# Side-chain changes in a minibinder against a Knr4/Smi1-like protein

A phenylalanine on a strand offers its aromatic ring to the binder at this site on the target, a Knr4/Smi1-like domain-containing protein. The site also includes tyrosines, acidic side chains and a glycine-rich loop. The binder has 72 residues and meets this surface with two helices.

Target sequence: MKDFENILIENGWKKHIENSENSSLIFEDIEKMIGFKLPDDYSEYVQNFYGGENFIGNEYIILWDLNDLVEYNQDYEIIQNLKNIIGIGGNGGGEFIGIEYLKDSEYRIVLCPLIGMNEKDFMEIGSSFSDFLMRLQLGKNWFK

Starting binder sequence: MTEEEREEIEERIEMIELVLENAEESIEAVEEYAKEVDDPGKKKHARKIIRILEEEYEHREDLKEEYEEALQ

In silico complex, binder last:
């Protein structure tokens, strides 16, 4: 947990003072749409932080707000074109960041183009949301 | 402000300029895709993506301006 929260705070993400009363309803809609439960570390982040964007290490990272996840996934047609994934953000350069469900409650974080979406083009950028942020903080450069 | 603070802001501006340049290239690529596809549904999808990328581009131009104002 805690190390990834510090990474976000150090890079300008802001925590909620109070959680929205509607967050559990939004979670139910999201999990119904994607057909799997969100991993615990991302769930903790997205319930406790506003969405945001900034550099983390050498990469520009956009993380969508909880209230915007359904709309972005629908507008980009991520769920329509791909299975076992939810988009959670992007890099500002035509790629989205997603959480892919593998099996047995295992996940990975991937980067994928917004146009011509295909599972064969997924690039793993983390073994978990926490690991993804730690790789960025350590200066890994896989977005270009 | 300190020299180190100024240098950090200048680095942020340079990095945002790279993000903006990449976004322009992505918008151009999606525009070319939209021009080449015949399917009306795919054209509509591409135009929606372009609109979203353009809105994101404008937001980052505003962010760059904020950093530039910090140098004043």
């Amino acid at each position: 947990m805690k190390d990834f929260e510090n990474i976000l705070i150090e890079n300008g993400w802001k925590k909620h003072i109070e959680n929205s009363e509607n967050s559990s309803l939004i979670f139910e809609d999201i999990e119904k749409m994607i057909g799997f439960k969100l991993p615990d570390d991302y769930s903790e982040y997205v319930q406790n932080f506003y969405g945001g964007e900034n550099f983390i290490g050498n990469e520009y990272i956009i993380l969508w707000d909880l209230n915007d996840l359904v709309e972005y996934n629908q507008d980009y047609e991520i769920i329509q074109n791909l299975k076992n994934i939810i988009g959670i953000g992007g890099n500002g350069g035509g790629e989205f960041i997603g959480i892919e469900y593998l099996k047995d409650s295992e996940y990975r974080i991937v980067l994928c183009p917004l146009i011509g979406m295909n599972e064969k083009d997924f690039m793993e950028i983390g073994s978990s949301f926490s690991d993804f942020l730690m790789r960025l903080q350590l200066g890994k450069n896989w977005f270009k | 402000m300190t020299e180190e603070e100024r240098e950090e802001i200048e680095e942020r501006i340079e990095m945002i300029e790279l993000v903006l340049e990449n976004a322009e290239e992505s918008i151009e690529a999606v525009e070319e895709y939209a021009k080449e596809v015949d399917d009306p549904g795919k054209k509509k999808h591409a135009r929606k993506i372009i609109r979203i990328l353009e809105e994101e581009y404008e937001h980052r131009e505003d962010l760059k301006e904020e950093y530039e104002e910090a140098l004043q």

All structures and outcomes below are computed from a structural model and, though plausible, have not been verified by measurement. Each mutant is built on and compared with the template, the best design so far, which is initially the starting binder.

## 1. S26N and I52E

This mutant is predicted to bind much more weakly. In the template, binder Ser26 hydrogen-bonds to the backbone of target Gly93, and binder Ile52 rests against target Tyr76. The mutant cannot be placed reliably on the target. Asparagine may fit poorly against the loop, but the two changes are not separated.

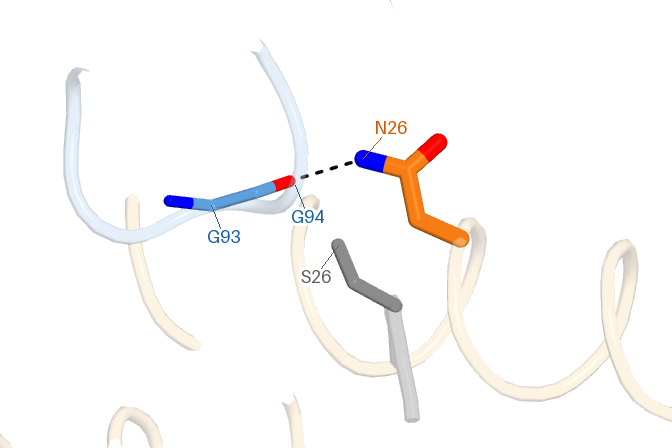
S26N near target Gly93 and Gly94, with the old side chain gray, the new one orange and target residues blue. Throughout, dashed lines are the polar contacts of just the one model drawn; the description keeps to bonds found in a majority of the models.

## 2. M15D, N22H, H45Y and I52V

Predicted affinity falls. The template's Met15 lies against target Phe55 and Asn58, its His45 hydrogen-bonds to target Glu77, and its His45 and Ile52 both contact target Tyr76. Binder Asn22 only grazes the surface. The mutant's binding mode is uncertain, although a carboxylate beside the phenylalanine ring and a shorter residue at 52 could both cost nonpolar contact.

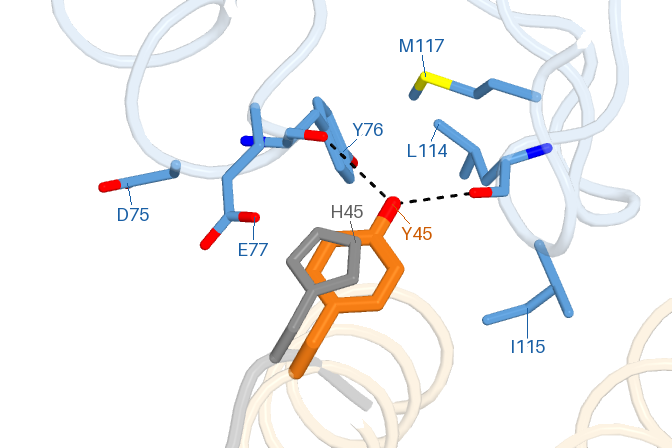
H45Y with target Asp75, Tyr76, Glu77, Leu114 and Ile115.

## 3. R12L, V19S, E56R and R60H

The predicted effect is negative. Before the changes, binder Arg12 and Val19 lean on target Phe55 and Tyr60 respectively, binder Glu56 hydrogen-bonds to target Tyr76, and binder Arg60 forms a salt bridge with target Glu53. No dependable complex emerges afterwards, so the loss cannot be traced to any one interaction.

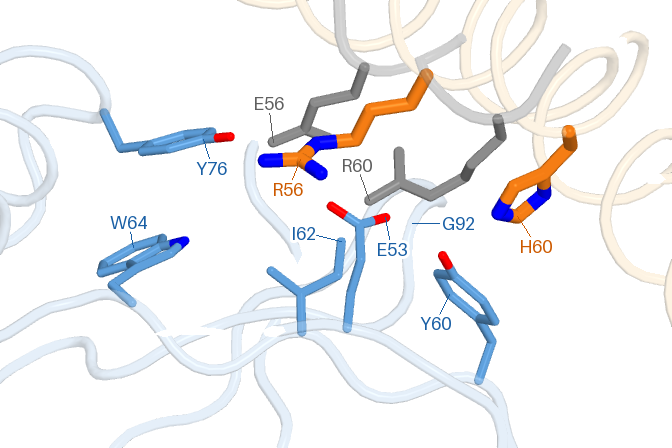
E56R and R60H with target Glu53, Tyr60, Ile62 and Tyr76.

## 4. R12K, Y33F, K48H and R60Y

This mutant is far inferior by the score. It alters binder Arg12 and Tyr33, which contact target Phe55 and Ile115, and replaces binder Lys48 and Arg60, which pair with target Asp75 and Glu53. Giving up both salt bridges may contribute, but the new contacts cannot be modelled with confidence.

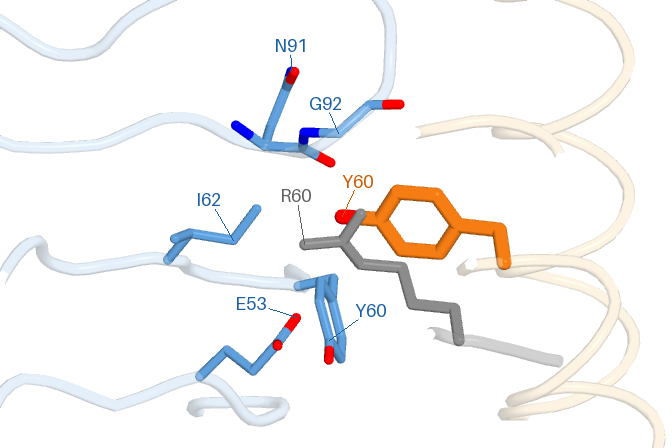
R60Y with target Glu53, Tyr60, Ile62 and Gly92.

## 5. V30A and R60F

Predicted affinity rises sharply, and this mutant becomes the template. Binder Ala30 keeps the contact that valine makes with target Ile115. Binder Phe60 gives up the salt bridge to target Glu53 and sits against target Tyr60 and Gly92. Elsewhere, binder His59 bonds to target Glu53 and binder Tyr67 reaches target Phe55, while binder Ile49 leaves target Tyr76. Aromatic packing plausibly suits this patch better than a flexible charged chain, though the smaller residue at 30 may also help the helices settle.

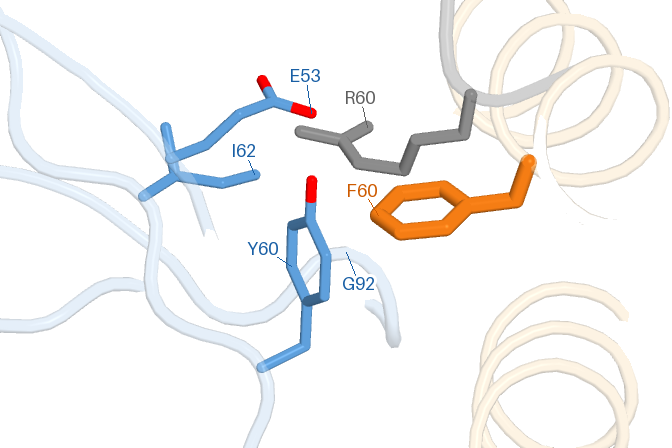
R60F with target Glu53, Tyr60, Ile62 and Gly92.

## 6. I16L, N22P, K48R and E56K

The mutant is predicted to bind much worse. Binder Leu16 and Arg48 stay on target Phe55 and Asp75, and binder Lys56 gains a salt bridge to target Glu53. However, binder Pro22 scarcely reaches target Gly93, and binder Ser26 loses its bond to that glycine. Proline lacks a backbone amide hydrogen and may distort the first helix enough to outweigh the new charge pair.

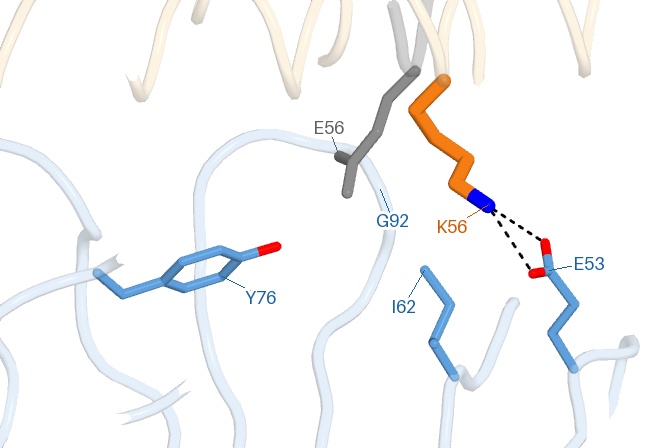
E56K with target Glu53, Ile62, Tyr76 and Gly92.

## 7. M15N, A23I, H45Y and I52E

This mutant is predicted to bind more tightly, and all four changes enter the template. Binder Tyr45 exchanges histidine's contact with target Glu77 for packing against target Leu114 and Ile115, and bonds to the backbone of target Tyr76 and Leu114. Binder Asn15 and Glu52 add hydrogen bonds to target Asn58 and Tyr76 respectively, while binder Ile23 stays marginal.

The added polar bonds probably contribute. I52E and H45Y also occur in mutants 1 and 2, so a losing combination does not rule out each of its members.

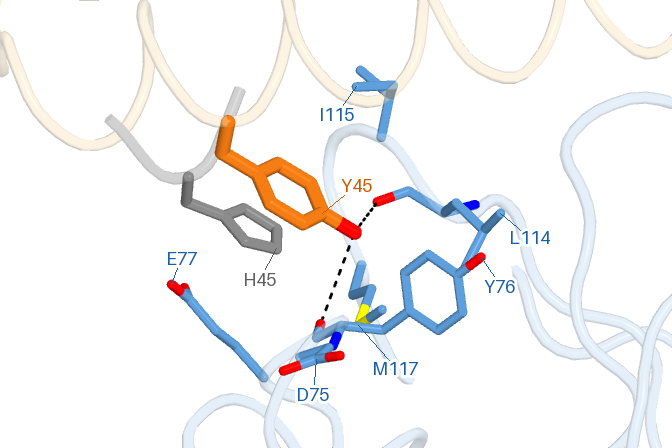
H45Y with target Tyr76, Glu77, Leu114, Ile115 and Met117.

## 8. N22D, Y33D, E56A and F60V

The predicted effect is strongly negative. The template's Tyr33 and Phe60 cover target Ile115 and Tyr60, and both rings are removed, leaving no trustworthy placement. E56A takes a like charge away from target Glu53, but lost packing and new aspartates facing an acidic target may overwhelm any relief.

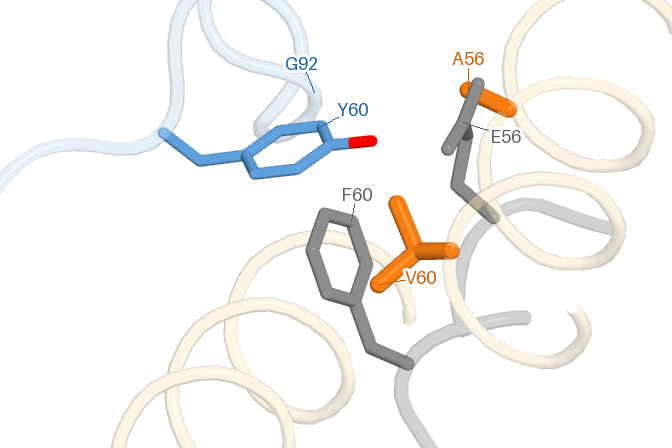
F60V and E56A with target Tyr60 and Gly92.

## 9. E11Q, N15H, S26Q and A29M

Predicted affinity falls steeply. Binder His15 still touches target Asn58 but lacks asparagine's hydrogen bond to it and contact with target Phe55. Binder Gln26 loses the backbone bond to target Gly93, suggesting that the short serine suits this loop. Binder positions 11 and 29 make little contact before or after.

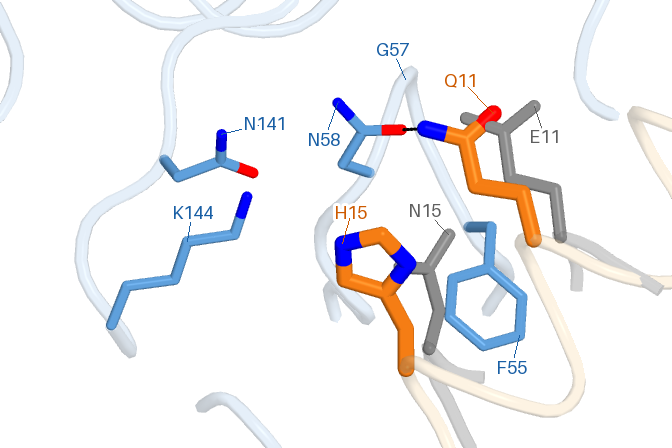
N15H and E11Q with target Phe55, Gly57 and Asn58.

## 10. E11N, N15Y, I16L and Y45V

Much weaker binding is predicted. Binder Tyr15 gains hydrogen bonds to target Glu59 and the backbone of target Tyr60, binder Leu16 remains on target Phe55, and binder Asn11 has no lasting contact. Binder Val45 loses tyrosine's backbone bonds and its reach to target Leu114 and Ile115, which may matter more than the gains at 15.

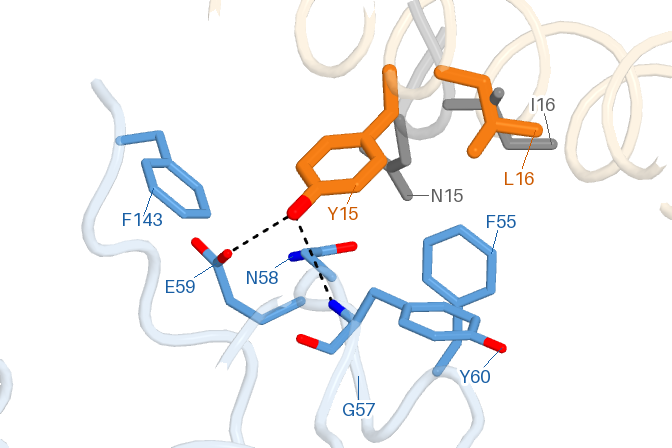
N15Y and I16L with target Phe55, Asn58, Glu59, Tyr60 and Phe143.

## 11. I16L and V19I

Predicted affinity is essentially unchanged, and the template is retained. Binder Leu16 keeps its contact with target Phe55, and the larger Ile19 now reaches that ring, but binder Asn15 disengages from target Asn58. The gain and loss may cancel. This tolerance makes I16L an unlikely main cause of the declines in mutants 6 and 10.

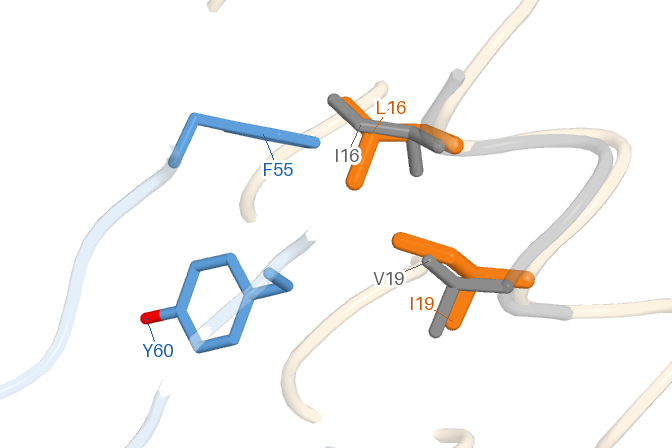
I16L and V19I with target Phe55 and Tyr60.

## 12. R12F, S26L, Y33W and E52I

By the score, this mutant is greatly inferior. Leucine and isoleucine cannot make the side-chain hydrogen bonds that binder Ser26 and Glu52 form with target Gly93 and Tyr76. Bulky rings also replace binder residues that touch target Phe55 and Ile115. Without a reliable complex, lost bonds and crowding both remain possible causes.

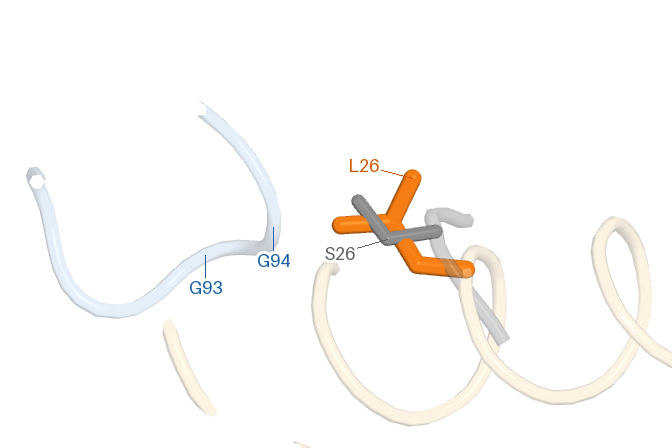
S26L with target Gly93 and Gly94.

## 13. I16M, I23T, A46L and E52W

The mutant is predicted to bind far more weakly. Binder Trp52 lies against target Tyr76 and Leu114 but lacks glutamate's hydrogen bond to the tyrosine. The other changed positions keep similar contacts, while binder Asn15 leaves target Phe55 and shifts its bond to the backbone of target Asn58. Added bulk apparently does not compensate for these disturbances.

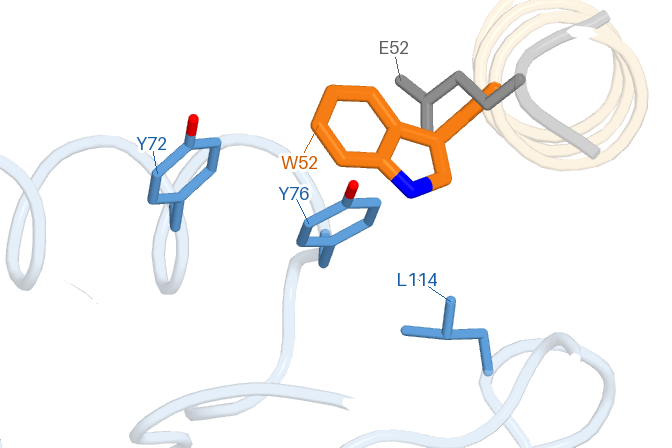
E52W with target Tyr72, Tyr76 and Leu114.

## 14. R12H, V19Y, I49G and H59Y

A large fall in affinity is predicted. The template's Ile49 nestles among target Tyr76, Leu114 and Ile115, and its Arg12 meets target Phe55. Glycine removes the isoleucine side chain and may loosen the helix, while tyrosines add bulk at binder positions 19 and 59, previously scarcely engaged. The mutant's placement is too uncertain to distinguish these effects.

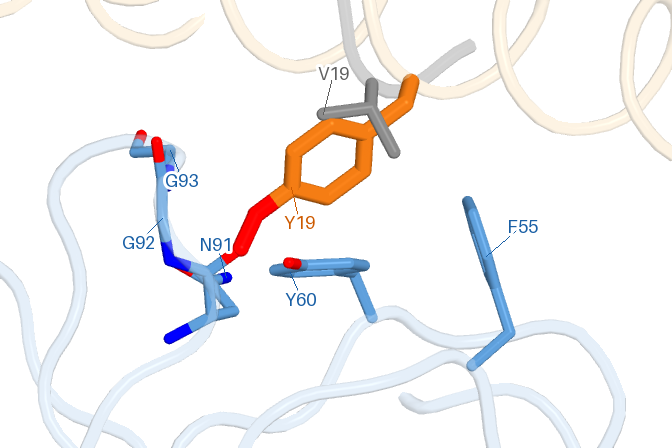
V19Y with target Phe55, Tyr60, Asn91, Gly92 and Gly93.

## 15. N22H, E55D, E56N and E61Q

The predicted effect is positive, making this mutant the template. Where asparagine only brushes target Gly93, binder His22 contacts target Gly93, Glu95 and Phe143 and hydrogen-bonds to the glutamate. Binder Asn56 removes a negative charge near target Glu53 and bonds to the backbone of target Gly92. Binder positions 55 and 61 stay off the interface, so 22 and 56 are the likelier contributors, although neither is tested alone.

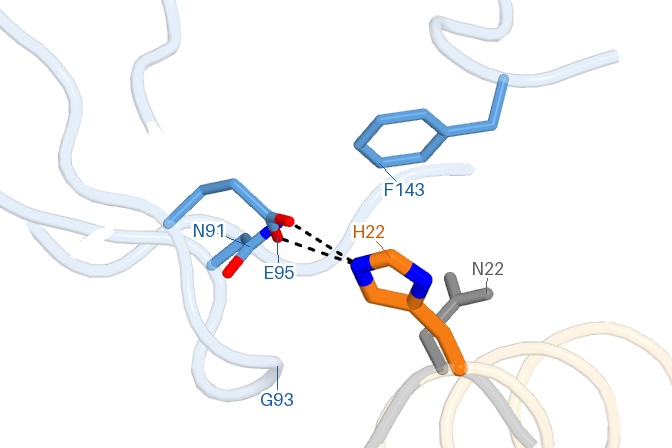
N22H with target Asn91, Gly93, Glu95 and Phe143.

## 16. R12T, N15V, H22W and K48H

This mutant is predicted to bind far worse. Binder Val15, Trp22 and His48 lose the hydrogen bonds to target Asn58, Glu95 and the Asp75 backbone, respectively, and binder Thr12 hardly reaches target Phe55. The tryptophan still lies along the glycine-rich loop, suggesting that covering the surface does not replace polar pairing.

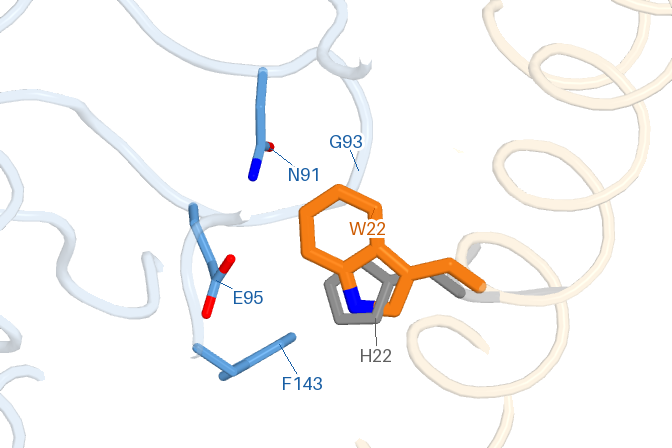
H22W with target Asn91, Gly93, Glu95 and Phe143.

## 17. I16Y, H22L, E52N and F60W

Predicted affinity drops sharply. Binder Leu22 keeps only target Gly93, and the shorter Asn52 of the binder no longer bonds to target Tyr76. Binder Tyr16 and Trp60 remain on target Phe55 and Tyr60, but binder Asn15 loses target Asn58. Missing hydrogen bonds are again a plausible cause.

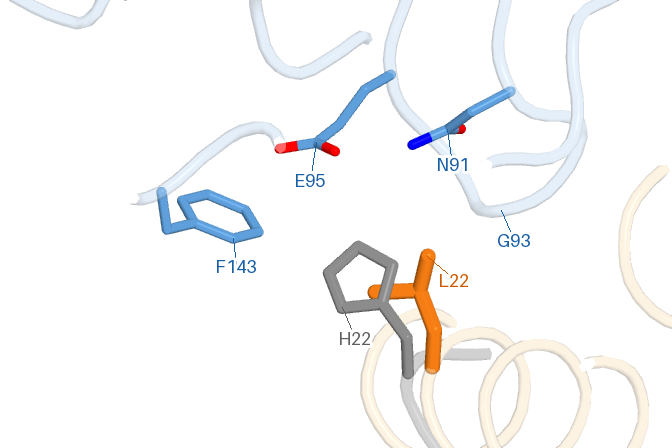
H22L with target Asn91, Gly93, Glu95 and Phe143.

## 18. E52A and L53G

The predicted effect is large and negative. Binder Glu52 and Leu53 contact target Tyr76 and Gly93 in the template, whereas neither shortened residue holds a contact. Binder Tyr33 also loses target Gly116. The truncations probably leave a gap at the interface, and glycine may additionally destabilize the second helix.

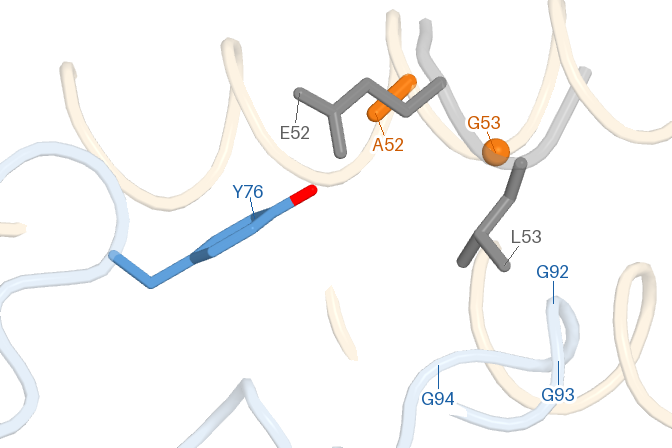
L53G and E52A with target Tyr76, Gly92, Gly93 and Gly94.

## Final design and target preferences

Mutant 15 is the best design overall. It combines the changes of mutants 5, 7 and 15, has a confidently modelled interface, and is predicted to bind much more tightly than the starting binder.

Final binder sequence: MTEEEREEIEERIENIELVLEHIEESIEAAEEYAKEVDDPGKKKYARKIIRELEDNYEHFQDLKEEYEEALQ

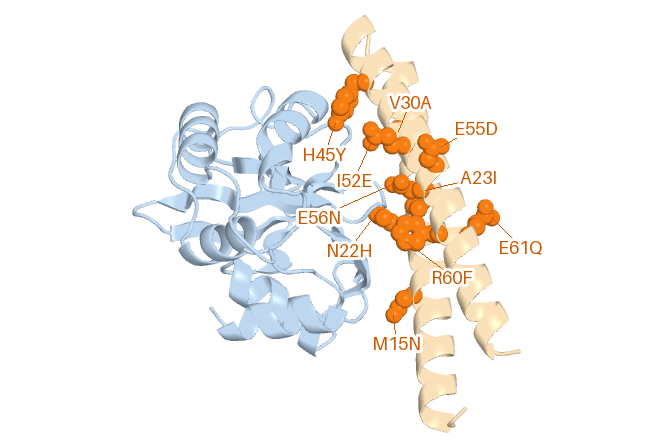
The final complex, with the target pale blue, the binder pale orange and side chains that differ from the start as orange spheres.

Because every mutant combines changes, preferences at single positions are inferences. The predictions favor packing over the target's nonpolar patches: binder Arg12, Ile16 and Val19 on target Phe55, binder Phe60 on target Tyr60, and binder Ala30, Tyr33 and Ile49 around target Ile115. Similar aliphatic residues are tolerated at 16 and 19. Target Tyr76 is best served by side chains that both pack and hydrogen-bond, as binder Tyr45 and Glu52 do.

Along the glycine-rich loop, the predictions favor short polar residues that reach the backbone, binder Ser26 and Asn56, supported by binder Leu53. Binder Asn15, His22 and Lys48 add bonds to target Asn58, Glu95 and the Asp75 backbone. The predictions disfavor proline or glycine within the helices, larger residues at 26, trimming the rings at 33, 45 and 60, and trading matched hydrogen bonds for bulk alone.